The starting design was a 77-residue minibinder, modelled with its second and third helices lying against a Clp R domain-containing protein from an Acidobacteriota bacterium.

Target sequence: MFERYTEKARRVILFARYEAAQFGRELIETEHLVLGLLREDKALARRFLQGNTIETLRPEIEQQTTLRGKVSTSIDLPLSDESKRVLAYSAEEAERLNHNHIGTEHLLLGVLREEKCFGARLLNARGVTLEKTPGPSTAFSLRLTSLRMTNC

Starting binder: GRAERRREFRALARLAERYLEGPPGPDPDAEPDLDDAIFALYRRIERRLADPSLPEDVRARLDAFDDEAFDLLMQPP

In silico complex, binder last:
């Protein structure tokens, strides 16, 4: 399945499994993929968090997730249907961009293309969105808008 | 690999403990899954880094430990 993935992209998915287990989940969900992306893509994390840390995001995820006791990270969890669609979109984006490998940039586009998933909503709320390129074909690019600074 | 990953974890945990708050992480010899122990250490480092008042040199050390813990977690068992 992951032969075309870069090492960093594989690490995003593996880390998402650890996060899902920490939240006591039975499936790797899109919000767990976002945590992996923020870990591997420091530039995205810097812009997404703007002085806050990934630890400020975890309570938001916990609030919207029914927590169960955490499970061992050795349990191999399957992807949710939304997460499977994210991976499919990621492959489409790599193909559209004529890239030989699926990287973290494609995973990010994949999450954002799954427009109503929790992962996309987390990103959209912090100014990370997709922008449809004008023209006859459907194309997407990242849009990073200025985030409103939150006083701490 | 094998026992090397556990030795690397012990060395990392010993060094990182100087900069961490709260109780020490699980003993890798007592923890049923080394990955659980590494992830617990990783999470403690991340929580310490959440403190915006960290001195720059402490933050730099913790950033390095964070990367080391993550890389160690990503290694195959």
């Amino acid at each position: 399945m992951f032969e075309r993935y870069t090492e960093k992209a594989r690490r995003v998915i593996l880390f998402a499994r650890y996060e899902a287990a920490q939240f006591g989940r039975e499936l790797i969900e899109t919000e767990h993929l976002v945590l992996g992306l923020l870990r591997e893509d420091k530039a995205l994390a810097r812009r997404f968090l703007q002085g806050n840390t990934i630890e400020t995001l975890r309570p938001e995820i916990e609030q919207q997730t029914t927590l169960r006791g955490k499970v061992s990270t050795s349990i191999d969890l399957p992807l949710s249907d939304e997460s499977k669609r994210v991976l499919a979109y990621s492959a489409e984006e790599a193909e559209r961009l004529n890239h030989n490998h699926i990287g973290t940039e494609h995973l990010l586009l994949g999450v954002l293309r799954e427009e109503k998933c929790f992962g996309a909503r987390l990103l959209n709320a912090r100014g990370v969105t997709l922008e449809k390129t004008p023209g006859p074909s459907t194309a997407f690019s990242l849009r990073l808008t200025s985030l409103r600074m939150t006083n701490c | 690999g094998r026992a090397e990953r556990r030795r690397e974890f012990r060395a990392l945990a010993r060094l990182a403990e100087r900069y961490l708050e709260g109780p020490p992480g699980p003993d890798p010899d007592a923890e049923p899954d080394l990955d659980d122990a590494i992830f617990a250490l990783y999470r403690r480092i991340e929580r310490r880094l959440a403190d915006p008042s960290l001195p720059e040199d402490v933050r730099a050390r913790l950033d390095a430990f964070d990367d080391e813990a993550f890389d160690l977690l990503m290694q195959p068992p």

Nothing here was measured in a lab: all structures and effects on binding were computed.

At the centre of the interface, the binder's Phe39, Tyr42, Phe70, Leu73 and Met74 gathered around a target helix bearing Phe15 and Tyr18. To one side, binder Asp33 and Asp36 hydrogen-bonded to the target's Ser72–Ser74 loop. Along the binder's third helix, Asp66, Asp67 and Asp71 formed salt bridges with a basic patch made of target Arg11, Arg39 and Lys42. Each mutant was compared with the parent sequence, meaning the best design up to that point.

The first mutant combined p.Tyr42Ile and p.Asp66Arg. Binder Tyr42 had rested against target Phe15 and Arg39, while Asp66 paired with that same arginine. The predicted loss was large, and no reliable pose emerged. Placing a positive charge opposite an arginine probably hurt, as might removing the aromatic ring.

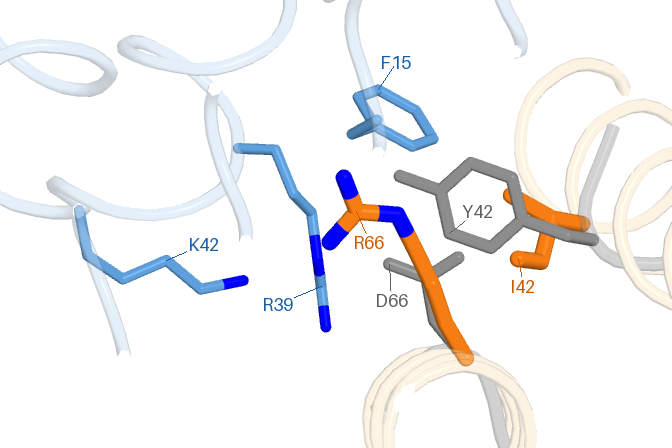
Binder p.Tyr42Ile and p.Asp66Arg overlaid on the parent pose, with old side chains gray, new ones orange, and target Phe15, Arg39 and Lys42 blue. These views use one predicted model apiece and draw its polar contacts as dashes; the text goes by what most predictions agree on, which may be fewer bonds.

Next came p.Asp35Asn and p.Asp71Glu, at positions that had hydrogen-bonded to target Tyr18 and formed a salt bridge with target Arg11, respectively. This mutant outperformed the parent sequence in silico, and both replacements were carried forward. Those interactions survived, while binder Tyr42 and the backbone of Asp66 gained hydrogen bonds to target Arg39. Small changes in charge and reach may have let the helices settle more comfortably.

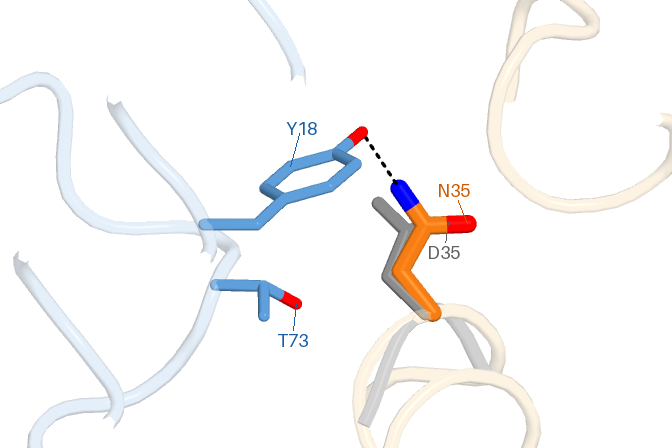
Binder p.Asp35Asn beside target Tyr18 and Thr73.

With p.Asp36Glu and p.Tyr42Leu, the changes fell on an aspartate bonded to target Ser72 and Thr73 and the tyrosine lying against target Phe15 and Arg39. The pair was predicted to weaken binding sharply. Glu36 only grazed the target loop, and Leu42 hardly reached the tyrosine's former partners. Keeping the charge or the hydrophobic character was apparently insufficient without the shape.

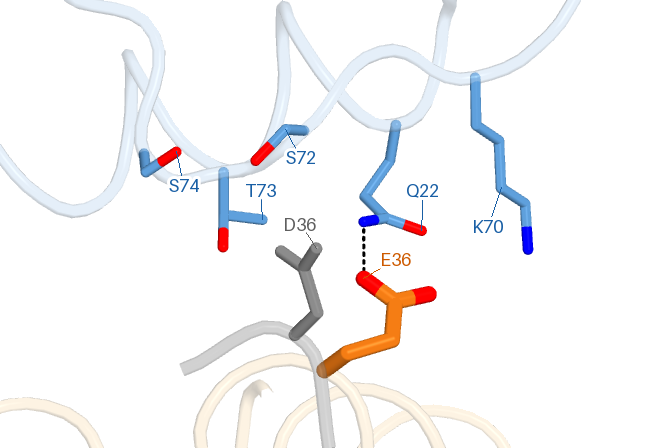
Binder p.Asp36Glu near target Lys70, Ser72, Thr73 and Ser74.

The replacements p.Phe39Ile and p.Phe70Lys altered two central rings. Binder Phe39 had spanned target Phe15, Tyr18, Glu19, Gln22 and Thr73, and Phe70 had touched target Phe15 and Arg39. A large predicted loss followed. Ile39 retained only target Gln22, while Lys70 still met target Phe15 but sat near the positive Arg11. Thinner packing and repulsion could both have contributed.

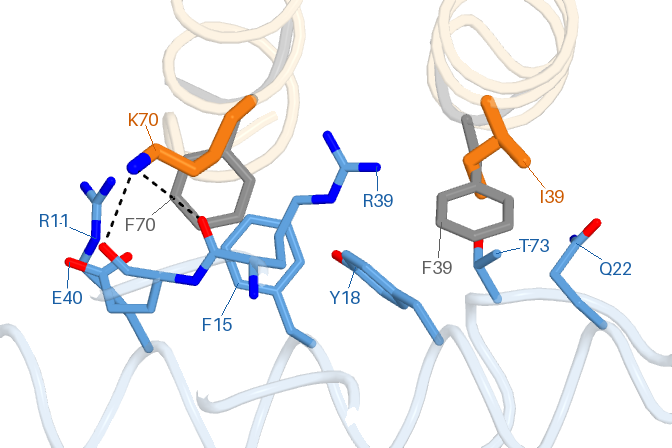
Binder p.Phe39Ile and p.Phe70Lys among target Arg11, Phe15, Tyr18 and Gln22.

On the third helix, p.Asp67Trp replaced a partner of target Arg39 and Lys42, and p.Met74Ser shortened a side chain nestled among target Arg11, Leu14, Phe15 and Tyr18. The mutant badly underperformed in silico and could not be placed with confidence. Tryptophan cannot form salt bridges and serine offers little hydrophobic surface, so either might have been responsible.

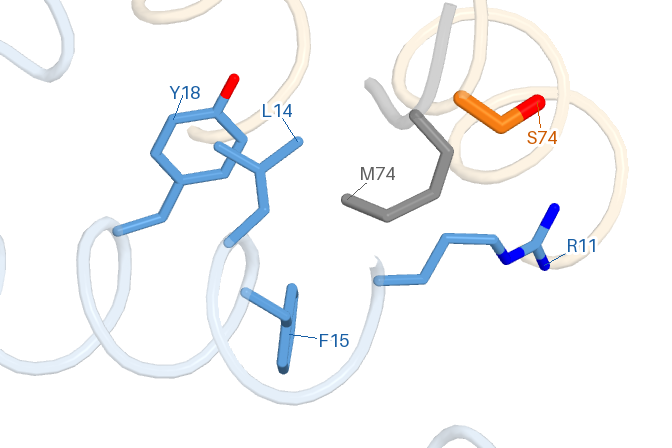
Binder p.Met74Ser overlaid on the parent pose, with target Arg11, Leu14, Phe15 and Tyr18.

Another mutant carried p.Asn35Tyr and p.Ala50Arg, at opposite ends of the second helix. Asn35 had bonded to target Tyr18, and Ala50 had leaned on target Glu55. These replacements were predicted to diminish binding. Tyr35 lost the hydrogen bond and made only glancing contact, while Arg50 approached target Arg58. The extra bulk seemed to bring an unfavorable charge pairing and little useful packing.

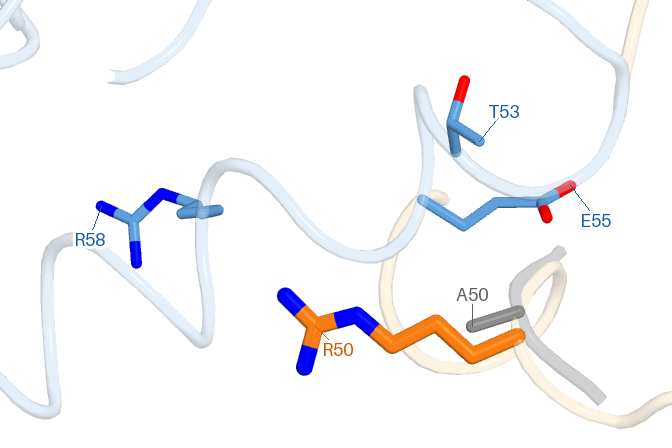
Binder p.Ala50Arg facing target Thr53, Glu55 and Arg58.

Then p.Glu46Asp was paired with p.Phe70Lys. Binder Glu46 had lain against the similarly charged target Glu55, and Phe70 against target Phe15 and Arg39. The result was a predicted loss. New salt bridges did appear, from Asp46 to target Arg39 and Arg58 and from Lys70 to target Glu40. They apparently could not offset the lost ring packing, the lysine's closeness to target Arg11 and the hydrogen bonds lost by binder Asn35 and Tyr42.

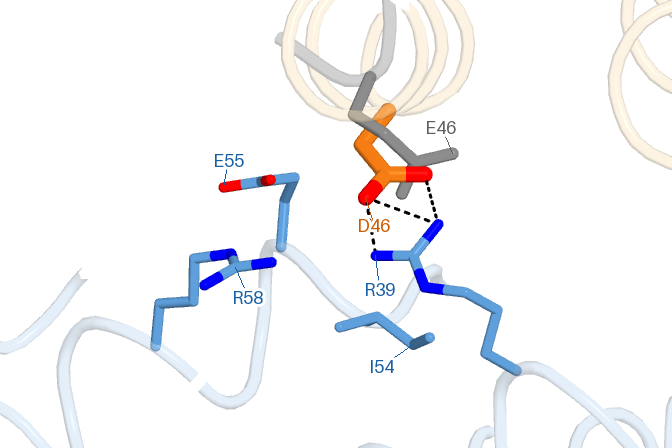
Binder p.Glu46Asp with target Arg39, Ile54, Glu55 and Arg58.

Both p.Asp33Pro and p.Asp36Asn faced the target loop, where Asp33 had bonded to target Ser74, and Asp36 to target Ser72 and Thr73. Together they were predicted to impair binding severely. Pro33 made no lasting contact, and Asn36 held only target Thr73. A carboxylate may suit this loop because it readily accepts hydrogen bonds from both hydroxyls and backbone amides, though proline could also have distorted the binder's own loop.

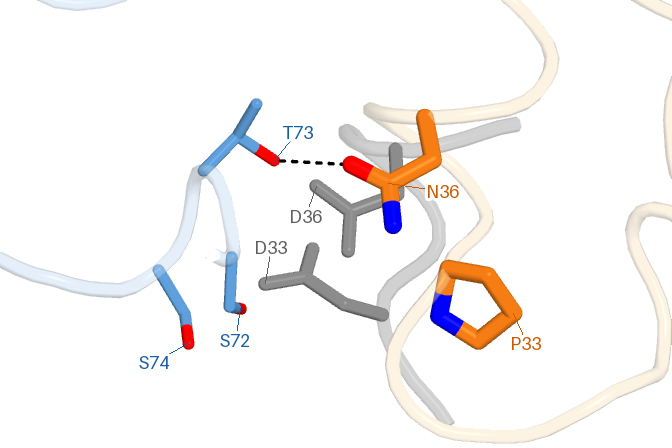
Binder p.Asp33Pro and p.Asp36Asn along target Ser72, Thr73 and Ser74.

In the mutant with p.Phe39Leu and p.Asp66Arg, the ring lying across target Phe15 and Tyr18 changed along with an acidic partner of target Arg39. It underperformed in silico by a wide margin, leaving no trustworthy pose to inspect. Charge reversal at binder position 66 was again a suspect, although it was never tested alone.

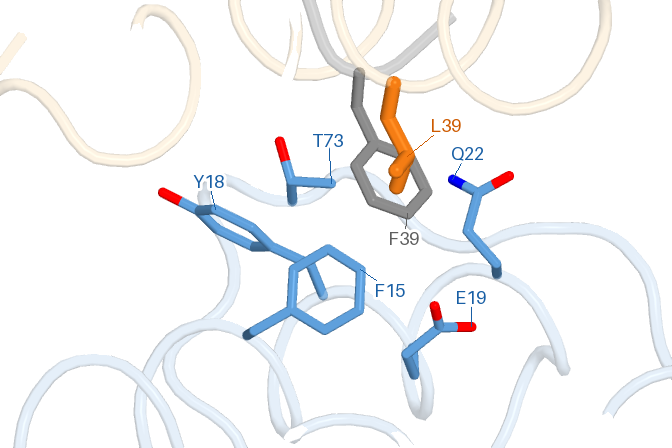
Binder p.Phe39Leu near target Phe15, Tyr18, Glu19 and Gln22.

The next pairing was p.Arg43Phe with p.Asp66Asn. Binder Arg43 had touched target Gln22 and Arg58 and formed a salt bridge with target Glu55, while Asp66 held target Arg39. Binding was predicted to weaken greatly. The binder shifted, bringing Phe43 against target Phe15, Tyr18 and Arg39 and leaving Asn66 without a stable partner. The new packing may have come at the expense of the original alignment, since hydrogen bonds to target Tyr18 and Ser72 disappeared.

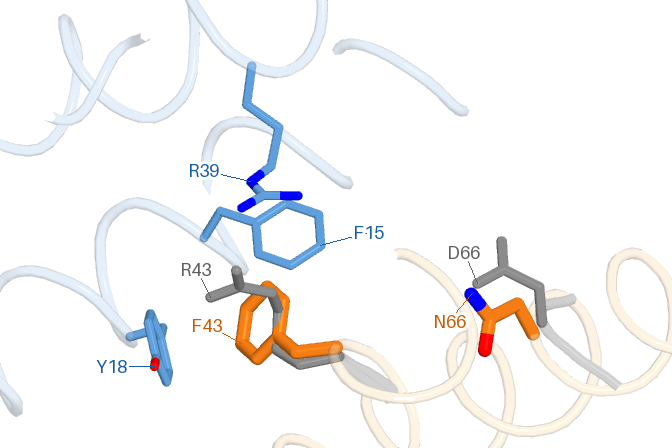
Binder p.Arg43Phe and p.Asp66Asn near target Phe15, Tyr18 and Arg39, with the parent overlaid on the new pose.

The replacements p.Glu46Lys and p.Phe70Tyr revisited the glutamate beside target Glu55 and the ring against target Phe15 and Arg39. They were predicted to strengthen binding, and both joined the parent sequence. Tyr70 preserved the ring's contacts and added packing and a hydrogen bond with target Glu40. Lys46 ended the acid-to-acid pairing, although it sat near target Arg39 and binder Arg43 lost its salt bridge. The added hydroxyl, relief of repulsion with target Glu55, or both could explain the gain.

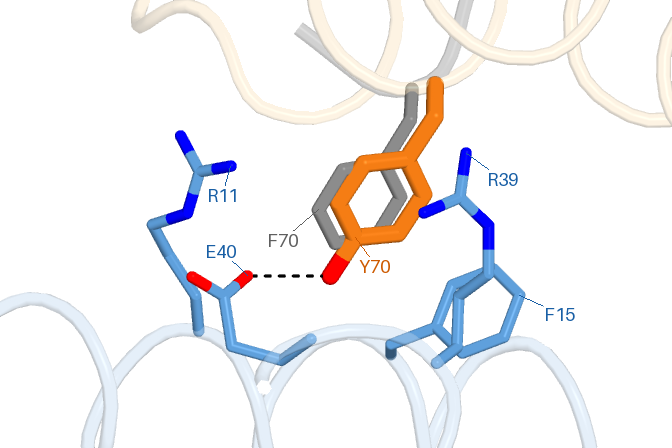
Binder p.Phe70Tyr among target Arg11, Phe15, Arg39 and Glu40.

On this background, p.Asp36Gln and p.Phe39Thr changed the aspartate gripping the target loop and the ring spanning target Phe15 to Gln22. The predicted loss was substantial. Gln36 found no consistent partner, and Thr39 reached only target Tyr18, to which it hydrogen-bonded. A small polar side chain seemed a poor substitute for the ring's broad coverage, especially with the loop contact gone.

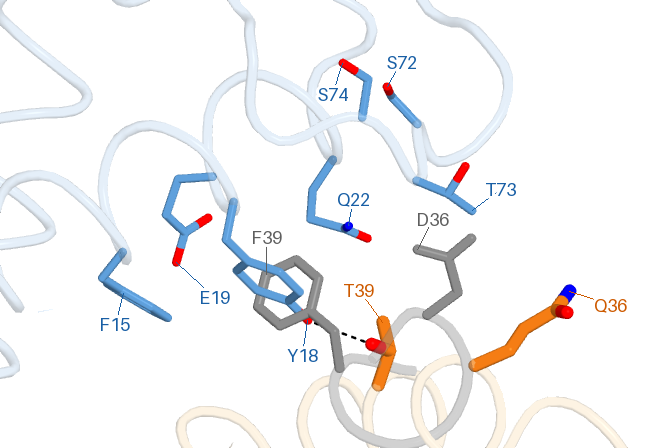
Binder p.Asp36Gln and p.Phe39Thr with target Phe15, Tyr18, Ser72 and Thr73.

Binder Phe39 and Met74 had both contacted target Phe15 and Tyr18 before p.Phe39Val and p.Met74Glu were introduced. This combination was predicted to diminish binding drastically, and its placement was uncertain. Shrinking one hydrophobic side chain and giving the other a charge probably left the target's aromatic patch poorly covered.

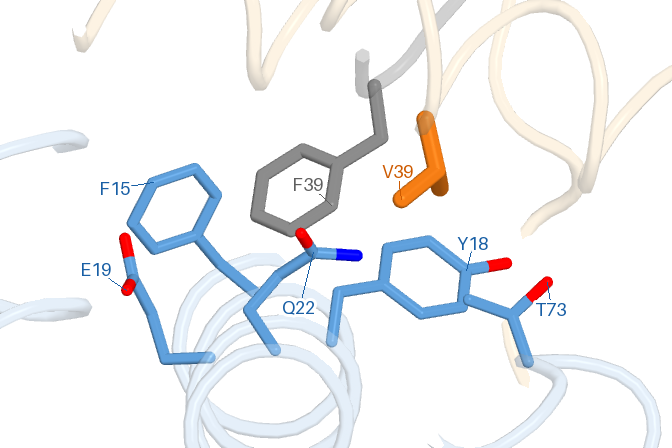
Binder p.Phe39Val beside target Phe15, Tyr18, Glu19 and Gln22.

Next, p.Asp67Glu lengthened the acid paired with target Arg39 and Lys42, while p.Tyr70Gln replaced the ring touching target Phe15, Arg39 and Glu40. In silico, the mutant heavily underperformed the parent sequence and gave no dependable pose. Glutamine can hydrogen-bond but lacks an aromatic face, a plausible cost, though the longer acid may also have fitted poorly.

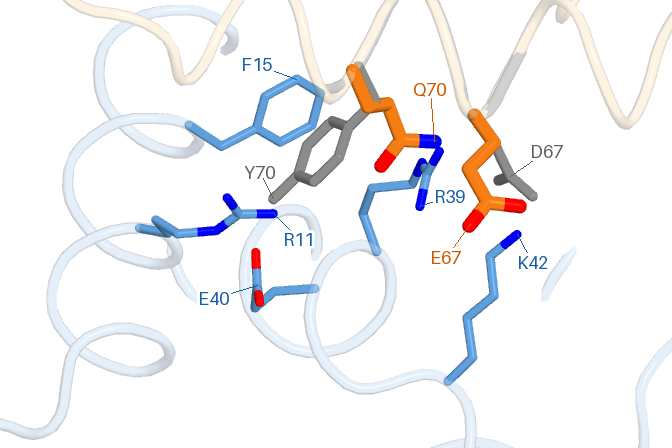
Binder p.Asp67Glu and p.Tyr70Gln overlaid on the parent pose, with target Phe15, Arg39, Glu40 and Lys42.

At the edges of the interface, p.Asp33Glu changed a residue that by now only brushed the target loop, and p.Glu71Asp restored the original partner of target Arg11. Predicted binding was essentially unchanged, so the parent sequence stayed. Glu33 rested against target Ser74, and Asp71 kept the salt bridge. Both positions appeared to tolerate either acid.

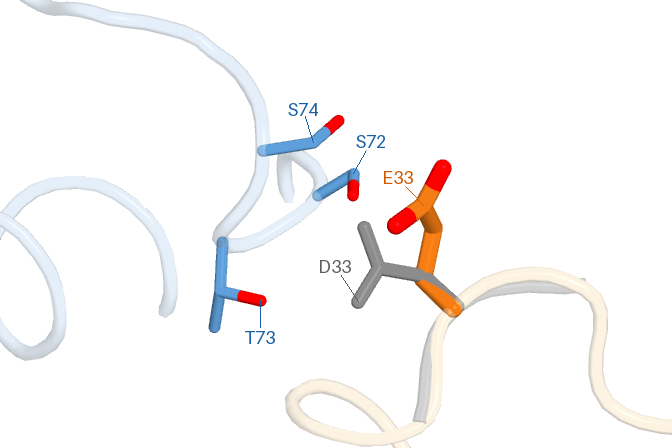
Binder p.Asp33Glu next to target Ser72, Thr73 and Ser74.

Another mutant joined p.Tyr70Phe to p.Leu73Phe. Binder Tyr70 had bonded to target Glu40, and Leu73 had fitted against target Phe15 and Tyr18. A steep predicted loss resulted, with no convincing pose. Because earlier parents had accommodated Phe70, crowding by the larger Phe73 seemed the likelier cause, perhaps compounded by the missing hydroxyl.

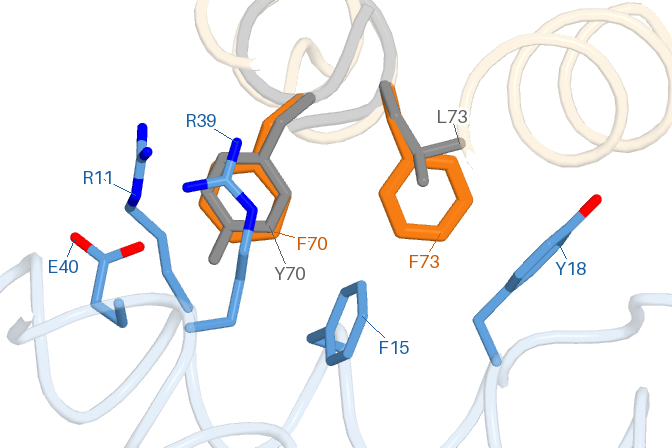
Binder p.Tyr70Phe and p.Leu73Phe around target Phe15, Tyr18 and Glu40.

With p.Asp33His and p.Asp36Thr, the changes returned to the loosely engaged Asp33 and to Asp36, the partner of target Ser72 and Thr73. These were predicted to impair binding markedly. His33 touched target Ser74, and Thr36 bonded to target Thr73 but not Ser72, while binder Phe39 lost some packing. An incomplete hydrogen-bond network at the loop may have loosened the neighboring core.

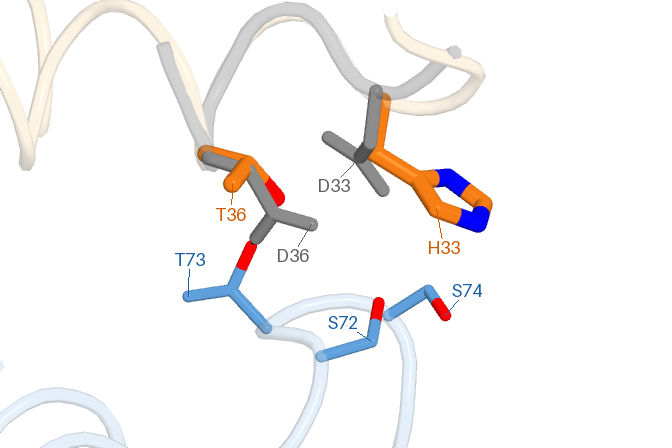
Binder p.Asp33His and p.Asp36Thr facing target Ser72, Thr73 and Ser74.

The pair p.Phe39Thr and p.Leu73Val shortened two side chains that had covered target Phe15 and Tyr18. It brought a large predicted loss, and the binder's position could not be established. Both new residues branch close to the backbone, which tends to suit helices poorly, and their shorter reach probably left gaps.

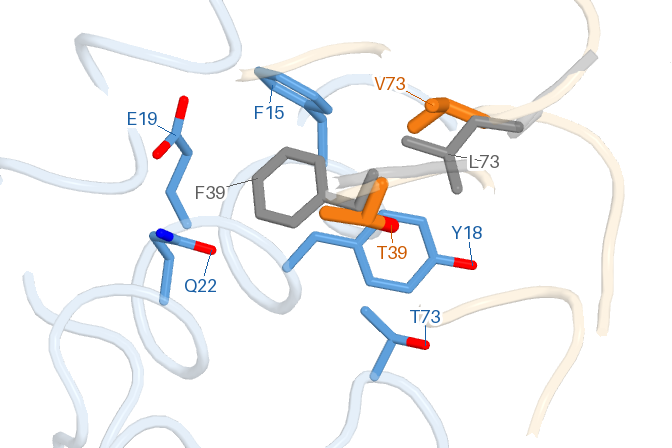
Binder p.Phe39Thr and p.Leu73Val overlaid on the parent pose, with target Phe15, Tyr18 and Gln22.

The neighboring replacements p.Tyr42Arg and p.Arg43Asn changed residues that had met target Phe15 and Arg39, and target Arg58, respectively. The mutant underperformed severely in silico, with no credible arrangement of the complex. An arginine at binder position 42 would likely sacrifice aromatic packing and repel target Arg39, though Asn43's share could not be separated.

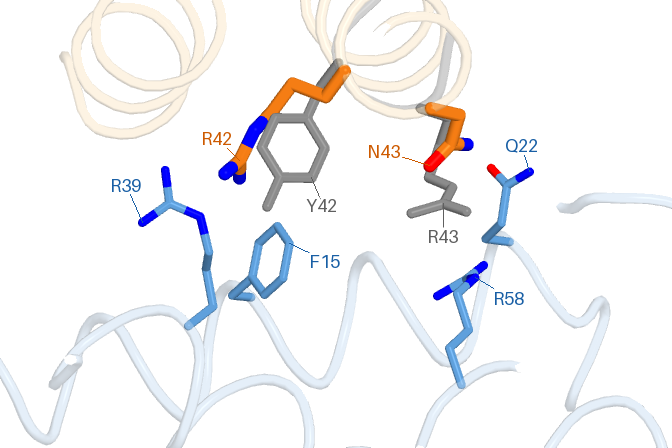
Binder p.Tyr42Arg and p.Arg43Asn overlaid on the parent pose, with target Phe15, Gln22, Arg39 and Arg58.

The best design overall carried p.Asp35Asn, p.Glu46Lys, p.Phe70Tyr and p.Asp71Glu. It far outperformed the starting design in silico, and its interface was modelled with confidence.

Final binder: GRAERRREFRALARLAERYLEGPPGPDPDAEPDLNDAIFALYRRIKRRLADPSLPEDVRARLDAFDDEAYELLMQPP

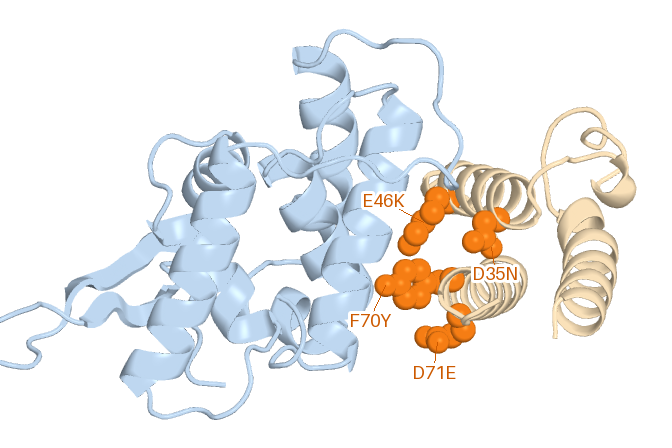
The final complex, with the target pale blue, the binder pale orange and side chains that differ from the start shown as orange spheres.

Since replacements always came in pairs, the lessons for single positions remained inferences. Above all, the predictions favored a closely fitted hydrophobic cover over target Phe15 and Tyr18: aromatic rings at binder positions 39, 42 and 70, leucine at 73 and methionine at 74. Tyrosine at 70 could also reach target Glu40 with its hydroxyl.

Around that core, they favored binder Asp36 for the target loop, Asn35 for target Tyr18, Asp66 and Asp67 for the patch formed by target Arg39 and Lys42, and either acid at 71 for target Arg11. Lysine was accommodated at binder position 46, although its contacts offered no clear benefit. The changes to avoid were shrinking or charging the core, enlarging Leu73, reversing or neutralizing Asp66, and replacing Asp36 even with a close chemical relative.